# Substitutions in a minibinder against the SCAN box of zinc finger protein 394

The target was the SCAN box domain of mouse zinc finger protein 394.

Target sequence: QNPETSRKQFRQLRYQEVAGPEEALSRLWELCRRWLRPELLSKEQIMELLVLEQFLTILPQELQAYVRDHSPESGEEAAALARTLQRALDRASPQG

Starting binder sequence: MKASSKMSKEELLKYFEEIFKKVEEDGDVEGGFAELLDLFIDFLINGTKEELIEFFDAFDEFLKKRK

Here is the predicted structure of the unmutated complex.
Amino acid sequence: QNPETSRKQFRQLRYQEVAGPEEALSRLWELCRRWLRPELLSKEQIMELLVLEQFLTILPQELQAYVRDHSPESGEEAAALARTLQRALDRASPQG
Amino acid sequence: MKASSKMSKEELLKYFEEIFKKVEEDGDVEGGFAELLDLFIDFLINGTKEELIEFFDAFDEFLKKRK
Repeated sequence: QNPETSRKQFRQLRYQEVAGPEEALSRLWELCRRWLRPELLSKEQIMELLVLEQFLTILPQELQAYVRDHSPESGEEAAALARTLQRALDRASPQG
Repeated sequence: MKASSKMSKEELLKYFEEIFKKVEEDGDVEGGFAELLDLFIDFLINGTKEELIEFFDAFDEFLKKRK
């Protein structure tokens, strides 16, 4: 299975889709393993994936959608994409 | 006593059971997930690659037993 698909499912799991808290935890770890592929990736690669996902998750929705659509492979690439769109949004219609 | 990357497979399975039992008793999913995450991070930082894989394998085994 494509790890990107597992990442999306991990992010999109809703509590109402599971029978209870135990199933929620089990599904989250199942998806986590498929996403991170600990048999293939180094610990450093896994850490980089976690940092990148957290960075994307804290972005405002518009920036997050744009950056994810470009499929960045690193935090540096993700930050550059986010900065570019933020500058464009600030010129067109700044909200704060 | 403390969960760490030094735990054996048997200790891991017992620890997972304790987490899930506590979640069943008080519904604290956030707390249960935080404990699992803390242990995962300890394996990621302080464990060998083989120990990290064993962590994932132990949790998969634990989940199979609950079904």

Nothing here was measured: the structures were predicted, and every binding outcome was inferred from them.

## Where the binder's second helix meets the target

The first mutant was Phe40Leu, in the binder's second helix, where the phenylalanine had rested against Trp29 and Leu50 of the target. It ranked better than the start and became the running best, on which further substitutions were made. Leu40 only grazed target Leu36 and Leu50, but binder Phe33 gained contacts with target Phe10 and Trp29, and binder Val29 with target Ala24. The smaller side chain probably let the rest of the helix settle closer.

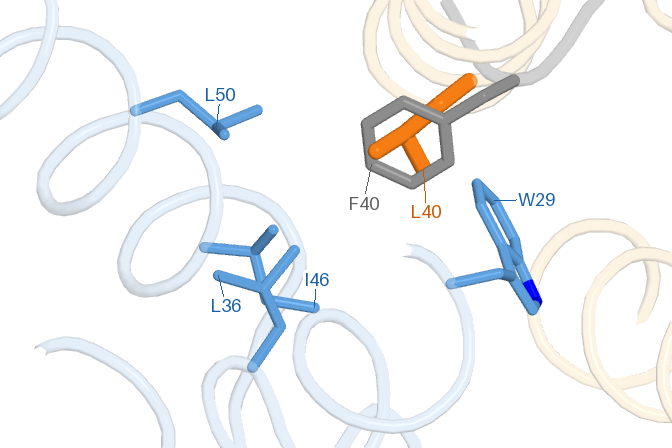
Phe40Leu, with the old side chain in gray, the new one in orange, and target Trp29, Leu36, Ile46 and Leu50 in blue. Here and below, any dashes link polar atoms that lie close in one sampled model; only those that persist from model to model count as bonds in the text.

One turn along, Leu44Gln replaced a leucine that lay against target Lys43, Ile46 and Met47 and made a backbone hydrogen bond to that lysine. Computed binding fell sharply, and the leucine stayed. The mutant could not be placed on the target with confidence. A likely reason was the cost of burying a polar amide against a largely hydrophobic patch.

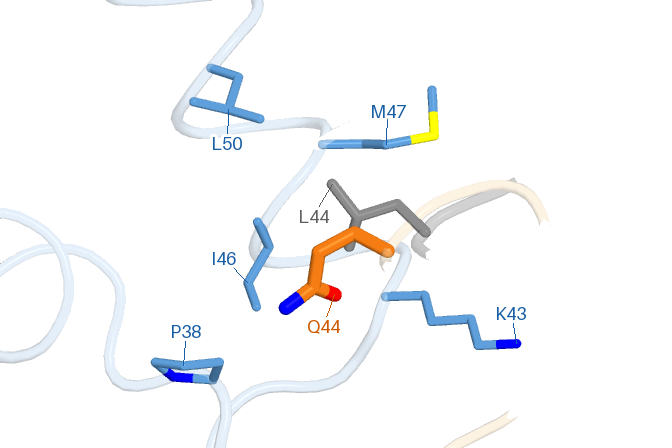
Leu44Gln, with target Lys43, Ile46, Met47 and their neighbors.

## Around target Trp29 and the edges of the site

Phe59Ala removed a ring from the binder's third helix that had leaned on target Trp29. The ranking hardly moved, and the substitution was not kept. Alanine still reached the tryptophan, and binder Leu63 now did too. Binder Phe20 also picked up target Ser26, and binder Lys67 formed a salt bridge with target Glu30. These gains may have offset the loss of the ring.

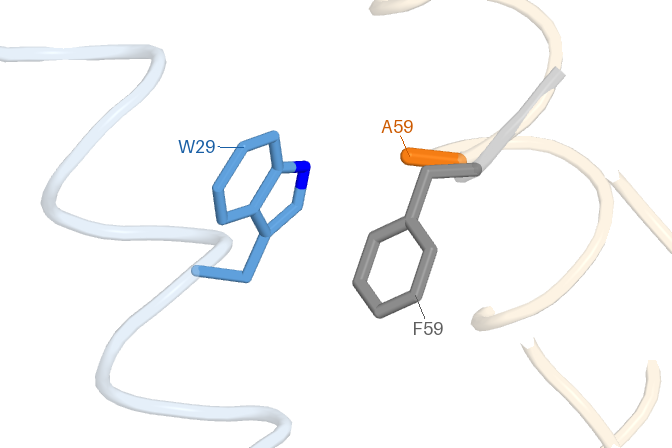
Phe59Ala beside target Trp29.

Glu24Lys reversed a charge in the binder's first helix, where the glutamate had touched the similarly charged Glu22 of the target. This mutant came out level with the running best in the prediction and was set aside. Lysine kept the contact but formed no salt bridge, while binder Leu37 gained target Leu50. The repulsion had presumably cost little, perhaps because water screened it.

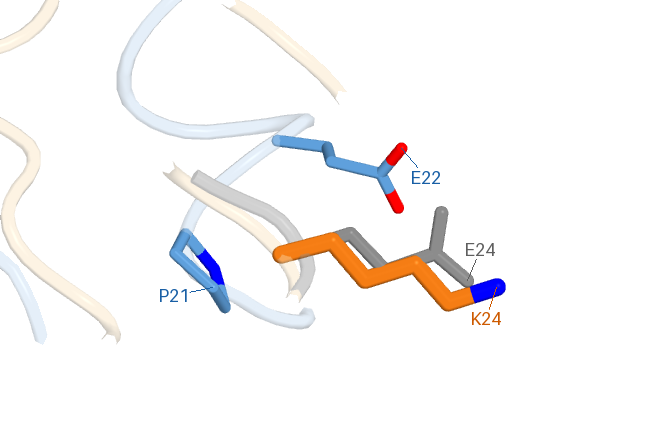
Glu24Lys with target Pro21 and Glu22.

In the third helix, Asp60Tyr exchanged an aspartate that had packed against target Arg33 and formed a salt bridge with it. The mutant ranked worse and was dropped. Tyrosine merely brushed target Trp29. Although binder Val23 gained target Leu25, binder Phe33 lost target Leu25 and Trp29, and binder Glu24 lost target Glu22. The ring seemed to give little in return for the charge pair, while disturbing packing elsewhere.

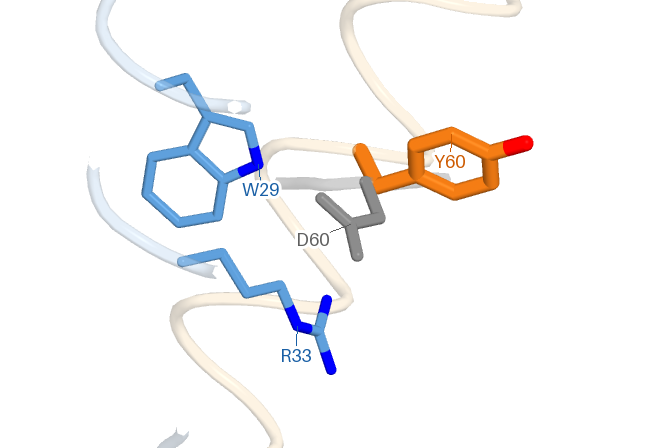
Asp60Tyr with target Trp29 and Arg33.

Gly47Ala added a methyl group in the loop after the second helix, where the glycine backbone had hydrogen-bonded to target Lys43. The substitution was expected to hurt slightly, so glycine remained. The hydrogen bond survived, but binder Glu24 and Phe33 parted from target Glu22 and Trp29, respectively. The loop may have preferred glycine's backbone freedom, though the effect was small.

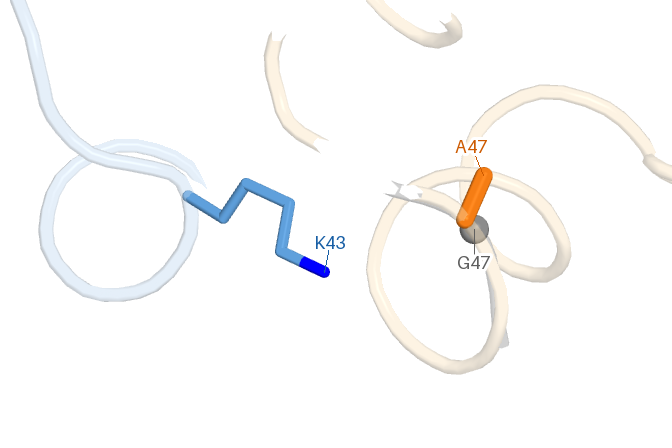
Gly47Ala next to target Lys43.

## The hydrophobic face across the helices

Ile19Val/Leu37Phe/Phe59Leu/Leu63Ile altered all three binder helices. Ile19 had only skimmed target Leu25, Leu37 had no consistent partner, Phe59 lay on target Trp29, and Leu63 on target Ser26. Computed binding went up, and all four substitutions entered the running best.

Phe37 now reached target Leu50, and Ile63 touched target Glu30 as well as Ser26, while Val19 and Leu59 kept their predecessors' contacts. Elsewhere, binder Phe20 gained target Ser26 and binder Leu36 lost target Leu25. The added hydrophobic contact at position 37 was a plausible contributor, but no one substitution could be given the credit.

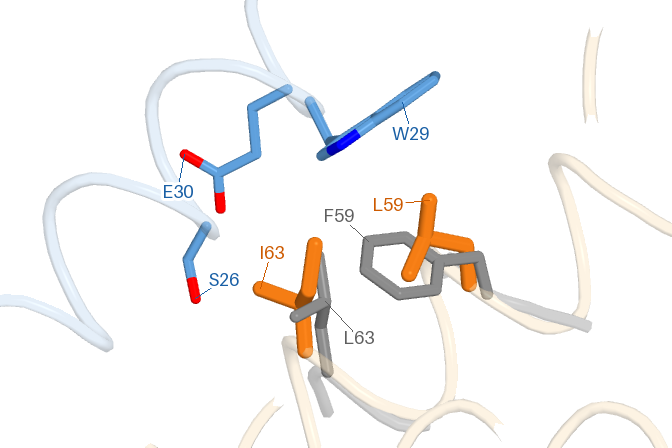
Leu63Ile and Phe59Leu with target Ser26, Trp29 and Glu30.

Leu40Tyr/Phe56Tyr introduced two tyrosines. Binder Leu40 by now rested on target Trp29, and binder Phe56 lay among target Trp29, Arg33 and Pro38, with a backbone hydrogen bond to the arginine. The pair came out far behind in the prediction and was discarded. No reliable binding arrangement emerged. Either the added bulk at position 40 or a buried hydroxyl at one of the two sites could have been responsible.

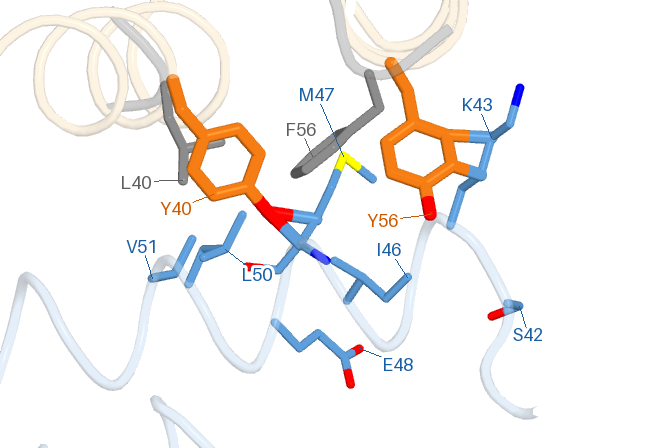
Phe56Tyr and Leu40Tyr, with the old binder laid onto the new pose, near target Lys43, Ile46, Met47 and Leu50.

## The third helix and its neighbors

Lys22Glu/Lys49Asp turned two binder lysines into acids. Lys22, in the first helix, had no lasting target contact, whereas Lys49, at the start of the third, hydrogen-bonded to the backbone of target Pro38 and Leu41. The mutant ranked better, and both substitutions were carried forward.

Asp49 lay against target Ser42 and hydrogen-bonded to the backbone of target Lys43, despite the like charge of target Glu44 nearby. Binder Leu52 gained a contact with that same lysine, and binder Leu44 lost its hydrogen bond to it. Target Lys43 begins a helix, where exposed backbone NH groups suit a carboxylate. That could explain the gain, although the substitution at binder position 22 may also have contributed.

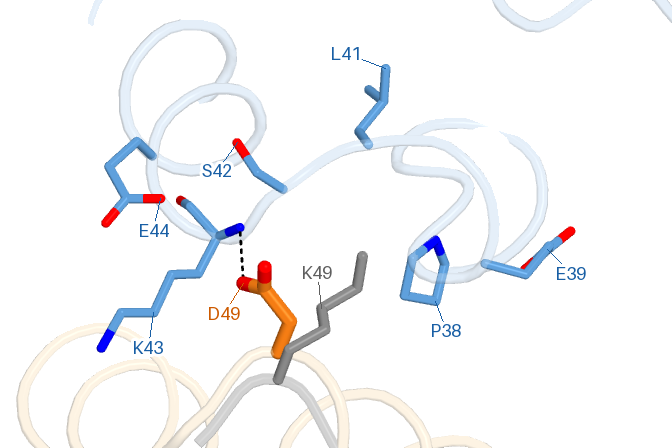
Lys49Asp with target Pro38, Leu41, Ser42, Lys43 and Glu44.

Phe56Gln, on its own, put an amide in place of the ring lodged among target Trp29, Arg33 and Pro38. The result was a large drop in computed binding, and phenylalanine was retained. The binder's placement became uncertain, so no new contacts could be read. Glutamine probably could not supply the broad nonpolar surface that suits a tryptophan, a proline and the aliphatic stem of an arginine.

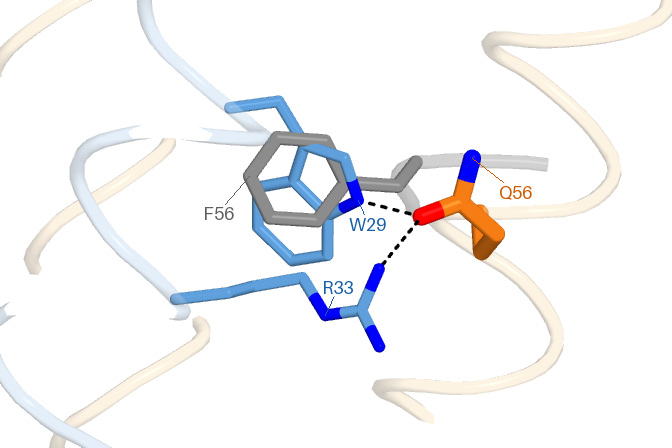
Phe56Gln near target Trp29 and Arg33, with the old binder superimposed on the new pose.

Phe20Leu/Leu36Met/Phe55Trp/Phe56Glu changed that ring along with three other binder residues. Phe20 had covered target Glu22, Leu25 and Ser26, Leu36 was again touching target Leu25 as well as Trp29, and Phe55 also met that tryptophan. This mutant ranked far worse and went no further. It had no trustworthy docked position. Burying a charge at position 56 was a likely cause, given the glutamine result, but the other three substitutions could not be judged separately.

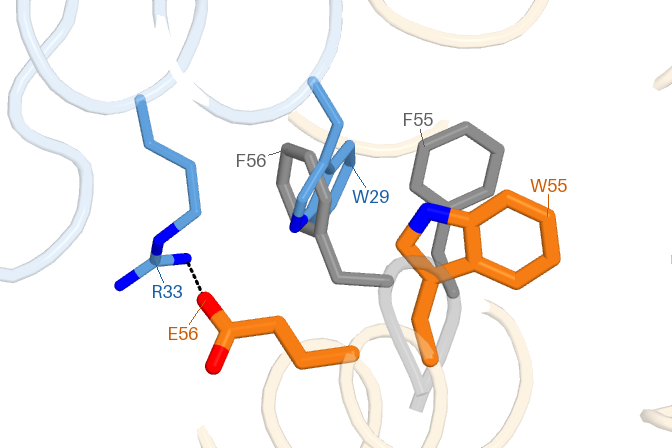
Phe56Glu and Phe55Trp near target Trp29 and Arg33, with the old binder overlaid on the new pose.

In the second helix, Leu36Gln/Phe37Met replaced a leucine on target Leu25 and Trp29 and a phenylalanine that by then spanned target Trp29 and Leu50. Together they were expected to hurt, and neither was kept. Gln36 still touched the tryptophan and hydrogen-bonded to it, but left target Leu25, and Met37 made only glancing contact with target Trp29 and Cys32. Binder Val23 gained target Leu25, while binder Asp49 and Ile63 lost target Ser42 and Glu30, respectively. The hydrogen bond apparently did not repay the lost hydrophobic packing.

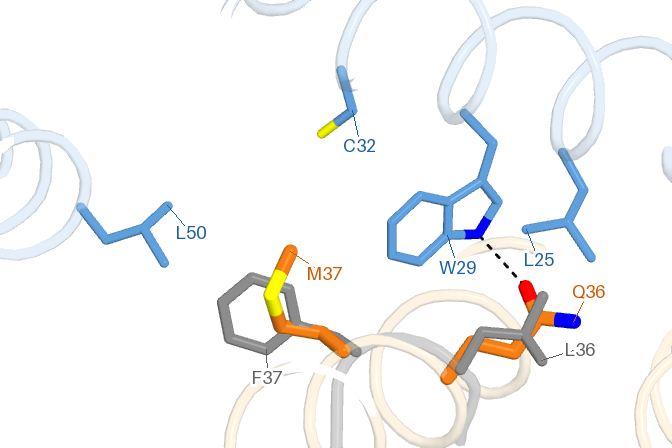
Leu36Gln/Phe37Met with target Leu25, Trp29, Cys32 and Leu50.

## The outer surface and the chain ends

Glu35Ala removed a charge from the binder's second helix at a position with no regular target partner. Computed binding stayed about the same, and the running best was unchanged. Alanine also stayed clear of the target. Binder Phe37 lost target Leu50 and binder Lys67 lost its salt bridge to target Glu30, with little evident consequence.

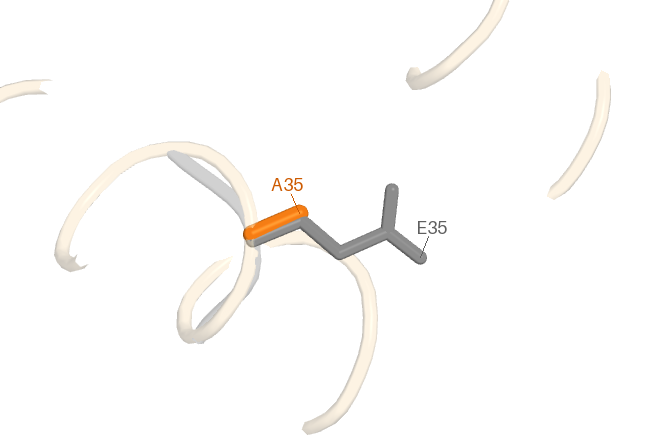
Glu35Ala, with no target residue close enough to draw.

Ser5Ala lay in the loop near the binder's N terminus, where serine had not engaged the target consistently. It ranked about even and was not adopted. Alanine made no stable contact either, which probably explained the result. Farther away, binder Arg66 gained target Glu22 and Ser26, while binder Asp49, Leu52 and Ile63 lost their packing against target Ser42, Lys43 and Glu30, respectively.

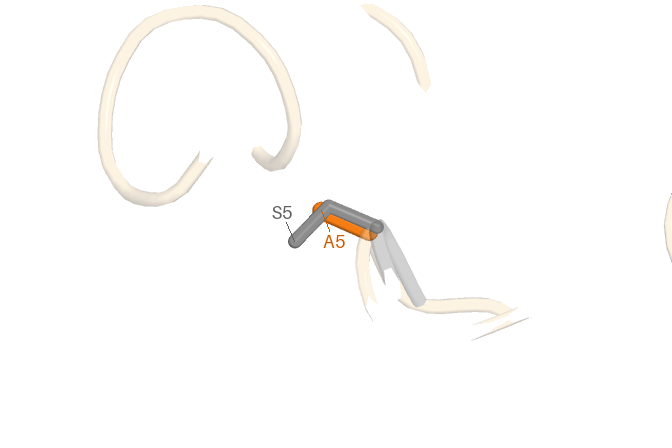
Ser5Ala, with no target residue near enough to show.

At the C terminus, Lys67Gln replaced the lysine that formed a salt bridge with target Glu30. The mutant came out slightly ahead in the prediction and became the running best. Glutamine hydrogen-bonded to the same glutamate, and no other contacts changed. A neutral partner seemed sufficient here, but the contacts did not explain its small advantage.

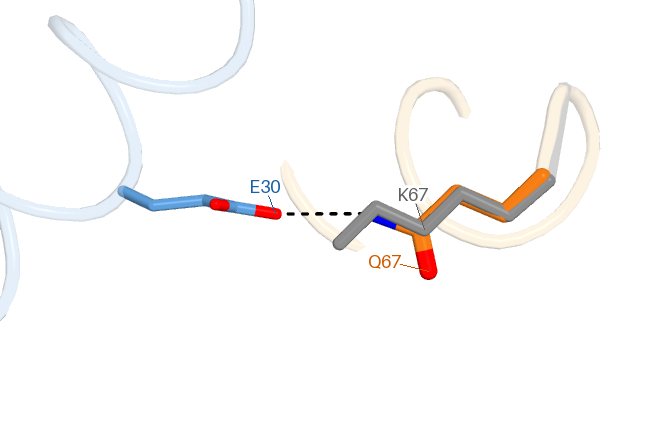
Lys67Gln beside target Glu30.

## The second helix and its surroundings

Gly27Thr/Leu40Tyr combined a substitution in the loop before the second helix, where glycine just reached target Pro21, with one at the leucine on target Trp29. Computed binding went down steeply, and both were rejected. The predicted complex was too uncertain to interpret. Both mutants carrying Tyr40 had now fared badly, and leucine had outranked phenylalanine, which suggested limited room for a ring. Tyr40 was never tried alone, however, and losing the loop glycine might also have mattered.

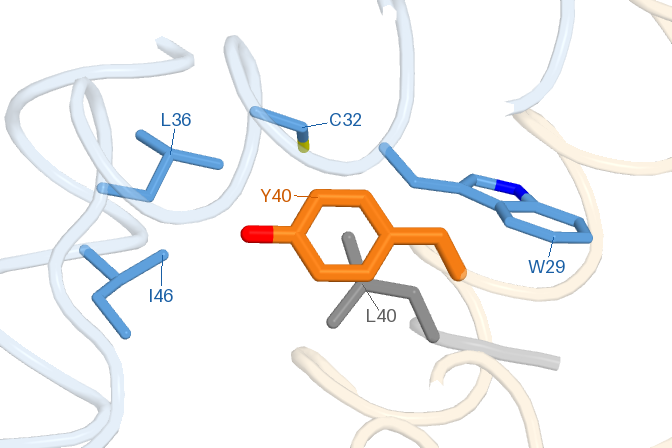
Leu40Tyr with target Trp29, Cys32, Leu36 and Ile46.

Glu35Ala was then tried on the binder carrying Gln67, where the glutamate still had no steady partner. Again the ranking was essentially unchanged, and glutamate stayed. Alanine remained out of contact, binder Arg66 gained a salt bridge to target Glu22, and binder Phe20 lost target Glu22 and Ser26. Because these shifts differed from the earlier ones, they may have reflected variation among predictions.

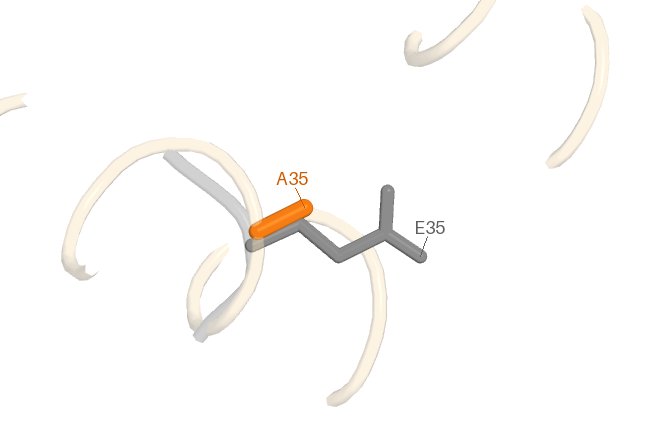
Glu35Ala, with no target residue within drawing distance.

Phe62Val shrank a side chain in the third helix that had no persistent contact with the target. It was expected to help slightly and was carried forward. Valine did not engage the target either, but binder Val23 gained target Leu25, and binder Arg66 packed against target Glu22 and formed a salt bridge with it. Any benefit was probably indirect, perhaps through a small shift in how the binder's helices sat together.

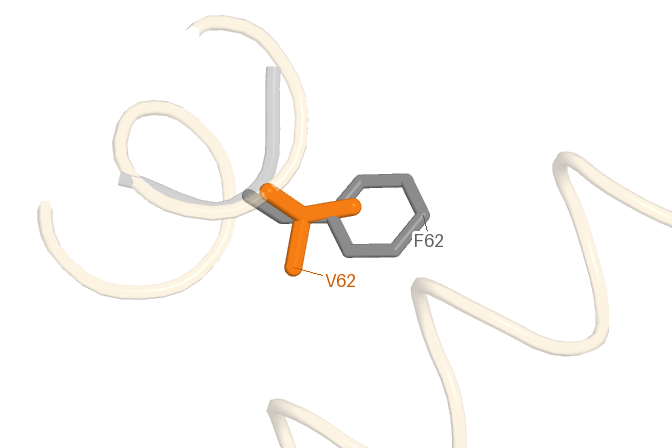
Phe62Val, with no target residue close enough to appear.

Leu44Tyr placed an aromatic ring where the binder's leucine met target Lys43, Ile46 and Met47. The mutant fell far behind in the prediction, leaving the running best as it was. No dependable pose was found. With both glutamine and tyrosine disfavored, this patch appeared to need a compact side chain without a polar group.

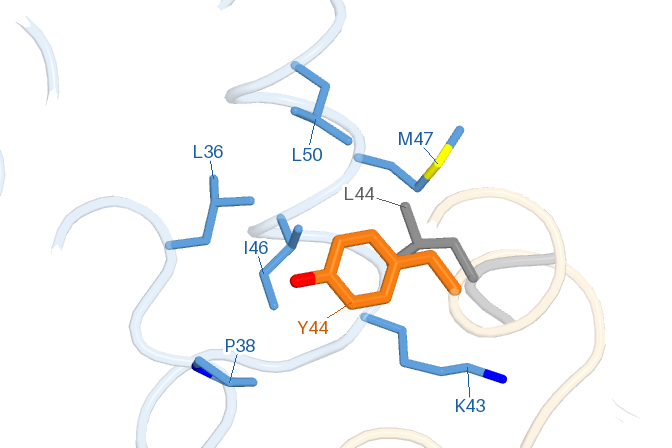
Leu44Tyr with target Lys43, Ile46, Met47 and surrounding residues.

## The interface as a whole

The best design overall was the one obtained with Phe62Val, and it ranked far better than the start. In all, it carried Ile19Val/Lys22Glu/Leu37Phe/Phe40Leu/Lys49Asp/Phe59Leu/Phe62Val/Leu63Ile/Lys67Gln, and its interface was predicted with confidence.

Final binder sequence: MKASSKMSKEELLKYFEEVFKEVEEDGDVEGGFAELFDLLIDFLINGTDEELIEFFDALDEVIKKRQ

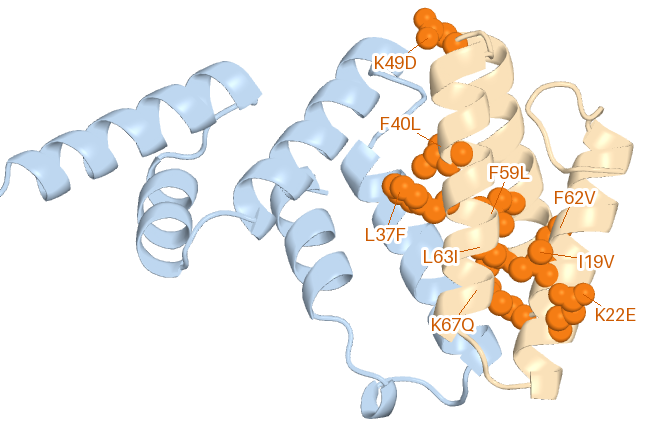
The final complex, with the target in pale blue, the binder in pale orange, and side chains that differ from the start as orange spheres.

The predictions favored a hydrophobic face built around target Trp29, which was met by binder Phe33, Leu36, Phe37, Leu40, Phe55, Phe56 and Leu59. Binder Phe20, Val23 and Val29 extended that face toward target Pro21 and Leu25, and binder Leu44 covered target Ile46 and Met47. The clearest preferences on the binder were for leucine at 44 and phenylalanine at 56. Leucine was favored over phenylalanine at 40, whereas 59 tolerated even alanine. Support for leucine at 36 and phenylalanine at 37 came only from combined substitutions.

Around this core, the favored design paired polar groups with the target. Binder Gly47 and Asp49 hydrogen-bonded to target Lys43, and binder Gln67 to target Glu30, while binder Asp57 and Arg66 formed salt bridges with target Arg33 and Glu22, respectively. Aspartate was preferred to tyrosine at binder position 60, although its salt bridge was absent from the final model, and the substitutions at 5, 24 and 35 made little difference. Above all, the predictions favored keeping polar or charged groups out of binder positions 44 and 56, and avoiding bulky rings at 40 and 44.